A phenylalanine sits on one of the target's helices, where it forms a hydrophobic patch with a leucine, in a site that also offers tyrosines and charged side chains. The target is a DUF6869 domain-containing protein, and our binder is a helical minibinder of 90 residues. Nothing here is measured at the bench: structures and binding effects alike are computational predictions.

The target sequence is: MGQNRYRDELERALARSDAKSLRDTISVYHQFAALDGKAAQSFYDDNSVEIDAVILSVNDPDKAFAYLALSTSMFDEPRFLMLMAAGPLENLMKKPRREVIGRIVAEARKNPRFRWMLTGVYLHAISDDARLAIAPLIAGMSSEGPVPDRSS

The starting binder is: MSMKSILKLKLEVLAARAGSDEDGVDELMDFYFEVLRELKELDPEFAERATERLAEIRYEFYDLEENGEGSLEEIKEKFVAALEEVAESI

In silico complex, binder last:
Amino acid sequence: MGQNRYRDELERALARSDAKSLRDTISVYHQFAALDGKAAQSFYDDNSVEIDAVILSVNDPDKAFAYLALSTSMFDEPRFLMLMAAGPLENLMKKPRREVIGRIVAEARKNPRFRWMLTGVYLHAISDDARLAIAPLIAGMSSEGPVPDRSS
Amino acid sequence: MSMKSILKLKLEVLAARAGSDEDGVDELMDFYFEVLRELKELDPEFAERATERLAEIRYEFYDLEENGEGSLEEIKEKFVAALEEVAESI
Repeated sequence: MGQNRYRDELERALARSDAKSLRDTISVYHQFAALDGKAAQSFYDDNSVEIDAVILSVNDPDKAFAYLALSTSMFDEPRFLMLMAAGPLENLMKKPRREVIGRIVAEARKNPRFRWMLTGVYLHAISDDARLAIAPLIAGMSSEGPVPDRSS
Repeated sequence: MSMKSILKLKLEVLAARAGSDEDGVDELMDFYFEVLRELKELDPEFAERATERLAEIRYEFYDLEENGEGSLEEIKEKFVAALEEVAESI
């Protein structure tokens, strides 16, 4: 039971039949996040399907977890990881089913970057159950601290 | 990053979406009200002024929808300006 390919969210994301598409999509979002002003507006016009897929991923939690896990593996910029924290990660916790809270807690224990991203979540925006579950995981941590290393 | 800096990022993303032709303005205004609600706990007087400005823009949008009065381009320009102004001031 509990096979290695599904023991964390990154392995789960990479095992998906659409894994390449998810990586391409999050790469588009990463490019978008680096732009501002008219350039960002023009890029969004050309890539709204991909960008909205990330922004609205709460509607498909397996995809949201995949985008979050892929982000921790593919990118190092604290600004981008905190944007993902304040968007898809926070959104997962606004009206979470119990199993979603459990997945967040389990992933935070296994992936130091995912745990650090929880410090970027606005605690007053999420459910009481989610807030109680994640508060001990982030105690003594700060969104202003350094991004933890990727797993080696 | 401070929480104010993280809210700034959310507003910058909204501004880019609000300036494009691809998304519904009303739905983006809902997201902006959510961000302003979060900002209210950090800077309540500023957030209240921003909320009042957004409400005025939303009424203009409703006038356009209901009566064909006004210009979607002008409403979007006001909305983008409001988003950028708040993001700059944080």

The binder lays its first helix across that patch, the target's F32 and L83, while its second helix reaches the target's K94 and Y122. This is our initial working design, and a candidate replaces it only by ranking higher.

Is D21G+A81E a gain-of-affinity change? The binder's D21, in the loop after helix 1, grazes the target's D45, while A81 in helix 4 has no lasting contact. No, predicted affinity falls, and we keep the start. Neither new residue engages the target, and the binder's E41 loses its hydrogen bond to the target's Y122. Glycine may loosen the loop, though we cannot separate the substitutions.

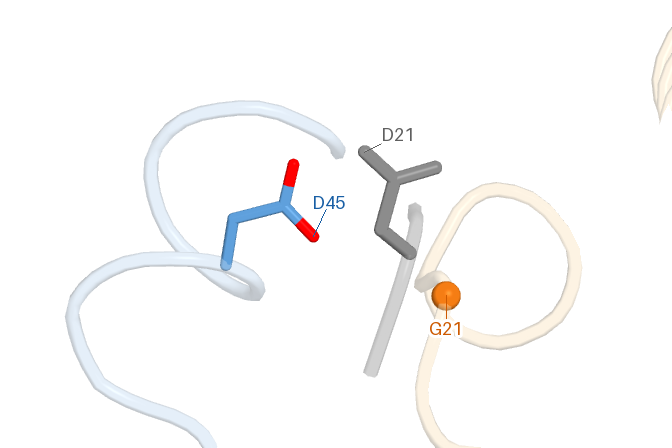
The binder's D21G is shown by the target's D45, with the old side chain gray, the new one orange and target residues blue. Throughout, dashed lines are the polar contacts of just the one model drawn; the text counts only contacts that most of the models share.

Does I6F+E22G weaken or strengthen the association? The binder's I6, in helix 1, rests against the target's M82 and G120, and its loop residue E22 against the target's S48. It weakens the predicted association greatly, so we discard it. No reliable bound structure emerges to show us new contacts. Perhaps the phenyl ring is too bulky for the space isoleucine fills.

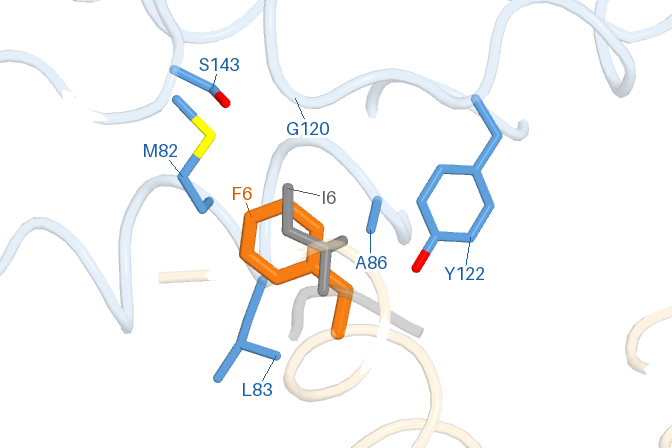
The binder's I6F is shown among the target's M82, L83, A86, G120 and Y122.

What verdict describes L9Y+K10E? In helix 1, the binder's L9 lies against the target's R79 and L83, while K10 forms a salt bridge with the target's E90, touches A86 and hydrogen-bonds to its backbone. The prediction is decline, and a steep one, so the working design stands. The candidate cannot be placed with confidence. Glutamate would plausibly repel the target's E90, and tyrosine may crowd the leucine's space.

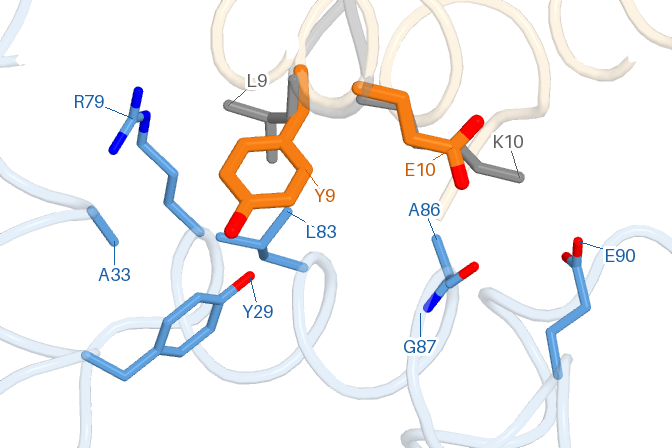
L9Y+K10E is laid onto the earlier design's pose, near the target's R79, L83, A86 and E90.

Would M3Q+E22K strengthen the binder's grip? Its M3, at the start of helix 1, leans on the target's Y122, and its E22 on the target's S48. Yes, predicted binding strengthens, and both substitutions enter the working design. The binder's Q3 still meets that tyrosine, now joined by L7, while K22 has no stable partner. Replacing an acid with a base may suit a loop near the target's acidic D45 and D52, but neither substitution can claim the gain alone.

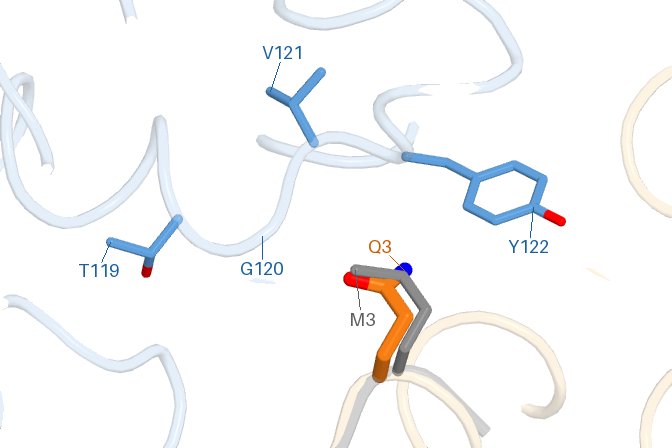
The binder's M3Q is shown beside the target's T119, G120, V121 and Y122.

Does V13Q+E41S help, hurt or make no difference? The binder's V13, in helix 1, sits on the target's F32 and L83, while E41 in helix 2 just brushes the target's H124. It hurts predicted binding badly and is dropped. The new Q13 keeps valine's partners and hydrogen-bonds to the target's Y29, and S41 bonds to the target's Y122, but the binder's R17 loses its salt bridge to the target's D52. The new hydrogen bonds probably fail to repay the cost of burying a larger, polar side chain on a hydrophobic patch.

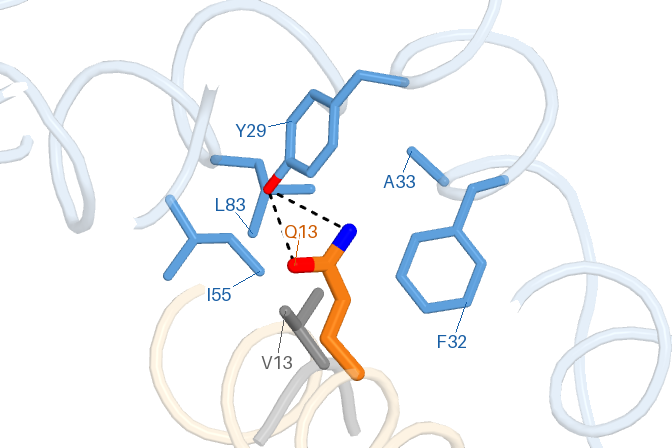
The binder's V13Q is shown with the target's Y29, F32, A33, I55 and L83.

How does G19N+R37S compare with the working design? The binder's G19 ends helix 1, just within reach of the target's Q41, and R37 in helix 2 hydrogen-bonds to the backbone of the target's H124. The candidate is predicted to underperform, so we leave it. Although N19 now contacts and hydrogen-bonds to the target's Q41, S37 holds nothing. Losing the arginine's bond may outweigh the gain, or the helix end may prefer glycine.

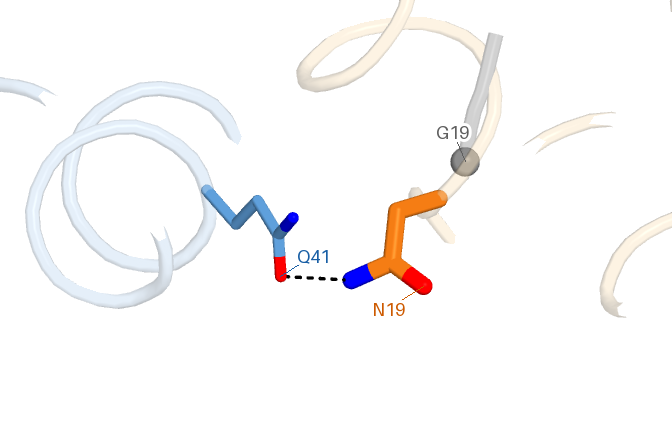
The binder's G19N is shown next to the target's Q41.

Is S2D+Q3M a gain-of-affinity change? Near the binder's N terminus, S2 skims the target's S143 and E144, and Q3 lies against the target's Y122. No, predicted affinity is about the same, and we retain S2 and Q3. The new D2 meets the target's E144, and the restored M3 covers the target's G120 and Y122. Position 3 seems to accept either side chain, unless opposing effects cancel.

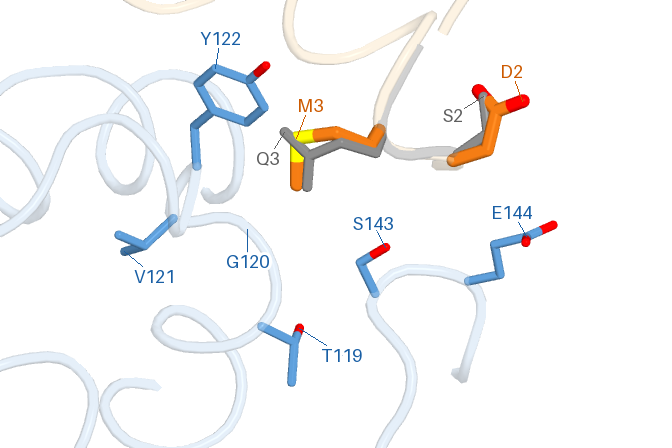
The binder's S2D+Q3M is shown with the target's G120, Y122, S143 and E144.

Does D23G+L42M weaken or strengthen the association? Both are binder loop residues, and neither holds a steady contact in the working design. It strengthens the computed association, and we carry both forward. G23 makes no lasting contact and M42 only grazes the target's Y122, so direct contacts explain little. Elsewhere, the binder's Q3 and L7 leave that tyrosine, Q3 bonds to the backbone of the target's T119, and the binder's I6 settles on the target's G120. The binder's D21 also gains a backbone hydrogen bond to the target's D45, so the benefit may come from subtle reseating.

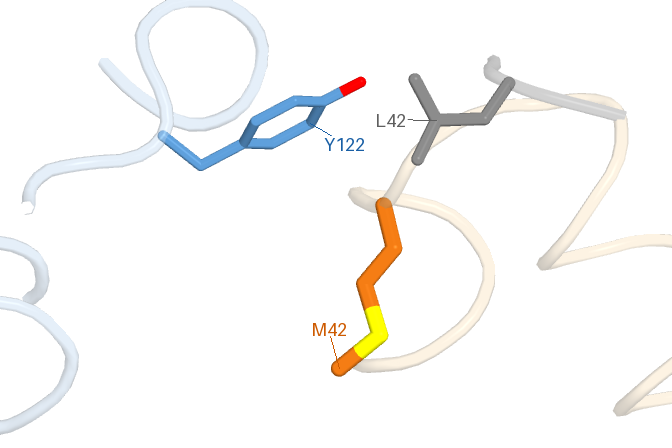
L42M is shown by the target's Y122, with the old binder laid onto the new pose.

Which word sums up A16G+D21K? The binder's A16, in helix 1, nestles against the target's F32 and A40, while D21 touches the target's D45 and bonds to it through the backbone, despite their like charges. Decline is the prediction, by a wide margin, and neither substitution stays. G16 only skims the surface, K21 has no steady partner, and the binder's S20 loses its contact with the target's Y44 and its hydrogen bond to D45. Glycine removes a packing methyl group and tends to destabilize helices, while lysine may rearrange the loop.

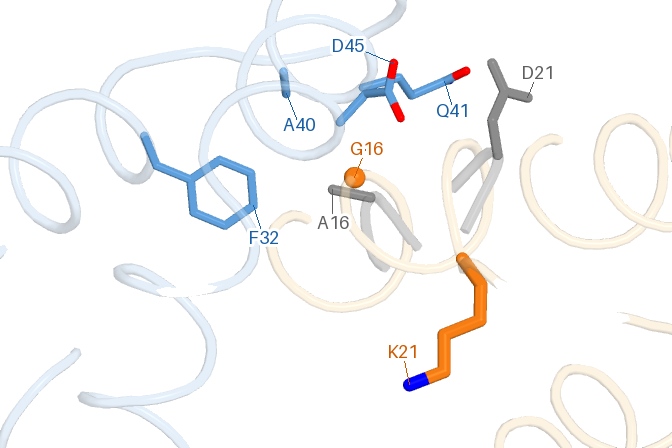
The binder's A16G+D21K is shown with the target's F32, A40, Q41 and D45.

Would A15L+E41L tighten the grip? The binder's A15, in helix 1, lightly touches the target's Q41, and its E41 now lies against the target's K94 in a salt bridge. No, the modelled grip weakens, and the working design stays. L15 finds no partner, while L41 contacts the target's Y122 and A125 and makes a backbone hydrogen bond to that tyrosine. These contacts may be a poor trade for the salt bridge, though an exposed leucine at position 15 could also cost something.

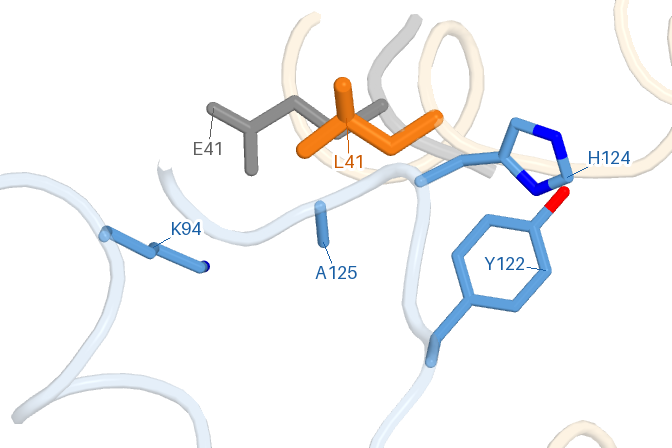
The binder's E41L is shown among the target's K94, Y122, H124 and A125.

How would you rate L9V+V13Y: helpful, harmful or neutral? These helix 1 residues share the target's L83, with L9 also on the target's R79 and V13 on its F32. It is very harmful to predicted binding, and we set it aside. Y13 reaches the target's F32, Y44, I51 and I55 and hydrogen-bonds to D52, while V9 trades the target's R79 for A33. The binder shifts, and its M1 loses hold of the target's M82 and S143. The large ring may lever the helix out of place, with the shorter valine possibly contributing.

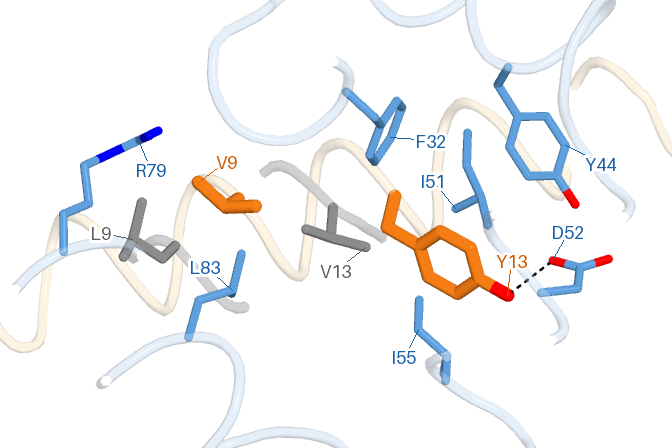
The binder's L9V+V13Y is shown with the target's F32, Y44, I51, D52, I55, R79 and L83.

How does E41D+N67E fare against the working design? The binder's E41 pairs with the target's K94, while N67 in helix 3 has no regular contact. The candidate is expected to roughly match it, so we change nothing. D41 preserves the salt bridge, suggesting that a shorter acid can do the same job, and E67 stays out of the interface.

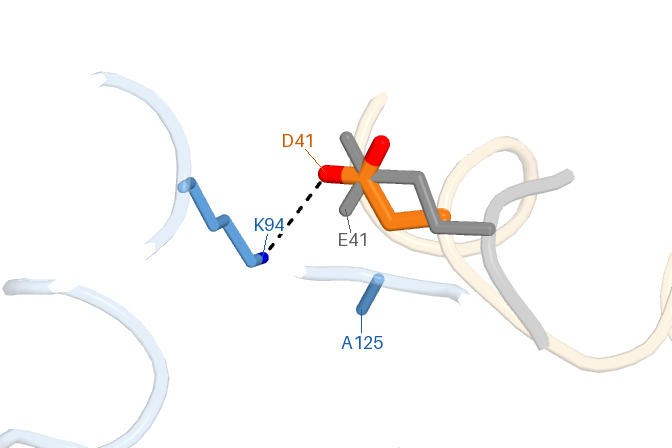
The binder's E41D is shown beside the target's K94 and A125.

Is D21E+E41D a gain-of-affinity change? Both substitutions conserve charge, one where the binder's loop meets the target's D45, the other where helix 2 meets the target's K94. No, it reduces predicted affinity and is not kept. D41 again forms the salt bridge, but E21 loses contact with the target's D45, backbone hydrogen bond included. Since E41D appears tolerated in the previous candidate, suspicion falls on D21E: the loop may depend on aspartate's shape more than its charge.

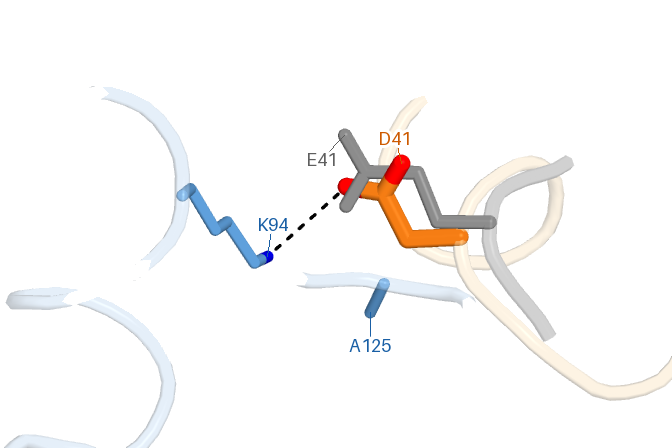
This candidate's E41D is shown with the target's K94 and A125.

Does M1N+P44I weaken or strengthen the association? The binder's M1 rests on the target's R79 and M82 and hydrogen-bonds through its backbone to S143, while P44 in helix 3 brushes the target's Y122. It sharply weakens the predicted association, so we pass it over. N1 only grazes the target's E144, and I44 has no stable contact. The binder's S2 picks up hydrogen bonds to the target's S143 and E144, but these probably cannot replace methionine's hydrophobic anchoring. Losing proline may also disturb the start of helix 3.

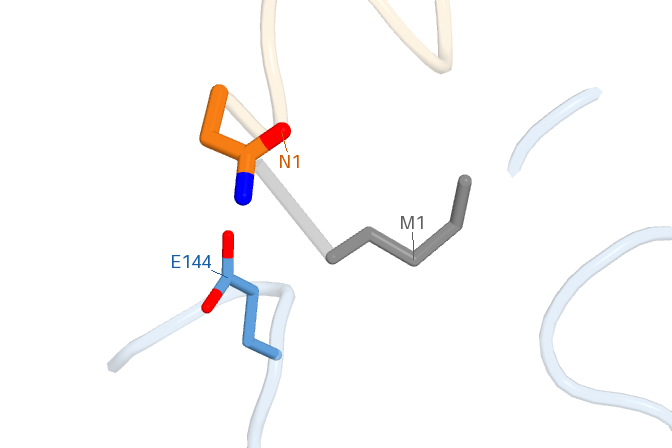
M1N is shown near the target's E144, with the old binder laid onto the new pose.

What, follows from S2Y+K10H? The binder's S2 lies at the fringe of the target's S143 and E144, and its K10 touches the target's A86 and pairs with E90. The computed answer is decline, a severe one, and the working design stands. There is no trustworthy pose to inspect. Histidine, shorter and mostly uncharged, would probably forfeit the salt bridge, although the bulky tyrosine may share the blame.

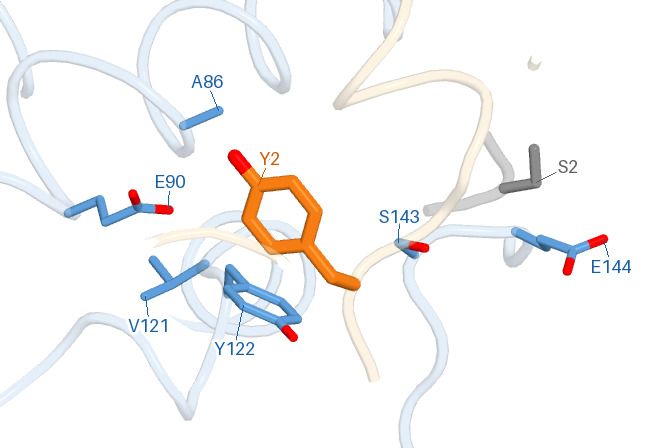
S2Y is laid onto the earlier design's pose, with the target's A86, E90, Y122, S143 and E144.

The best design overall is therefore M3Q+E22K+D23G+L42M, which ranks above the start and has a confidently predicted interface.

Its sequence is: MSQKSILKLKLEVLAARAGSDKGGVDELMDFYFEVLRELKEMDPEFAERATERLAEIRYEFYDLEENGEGSLEEIKEKFVAALEEVAESI

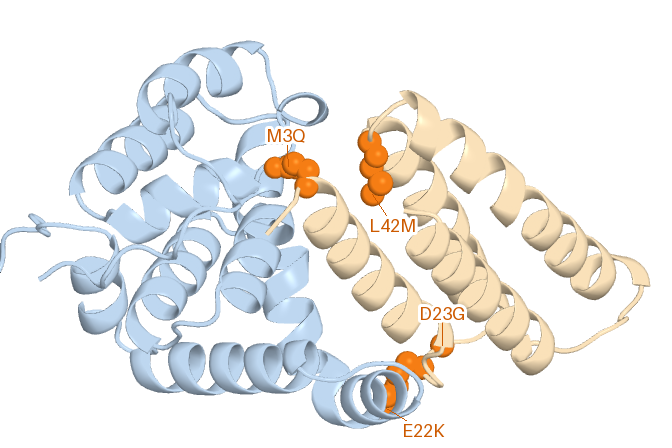
The whole final complex is shown with the target pale blue, the binder pale orange and the side chains that differ from the start as orange spheres.

So what does this target want? Because the substitutions come in pairs, our reading of any single position is an inference. The predictions favor an interface carried by the binder's N terminus and first helix, with closely fitted hydrophobic side chains: M1 and I6 on the target's M82, L9 and V13 on its L83, and V13 and the small A16 on its F32. They favor a long, positive side chain at binder position 10, facing the target's E90, and an acid of either length at 41, facing its K94. The binder's E12 pairs with the target's R79, and the binder's R17 and S20 lie on the target's Y44, though these positions go untested.

In the binder's loop after helix 1, the predictions favor keeping aspartate at 21, and both improvements remove a neighboring acid, at 22 or 23. They disfavor candidates that put aromatic rings at 6, 9 or 13, polar residues at 1 or 13, or glycine at 16, or that give up the positive charge at 10. Extra hydrogen bonds do not rescue predicted binding in the candidates that disturb this hydrophobic fit.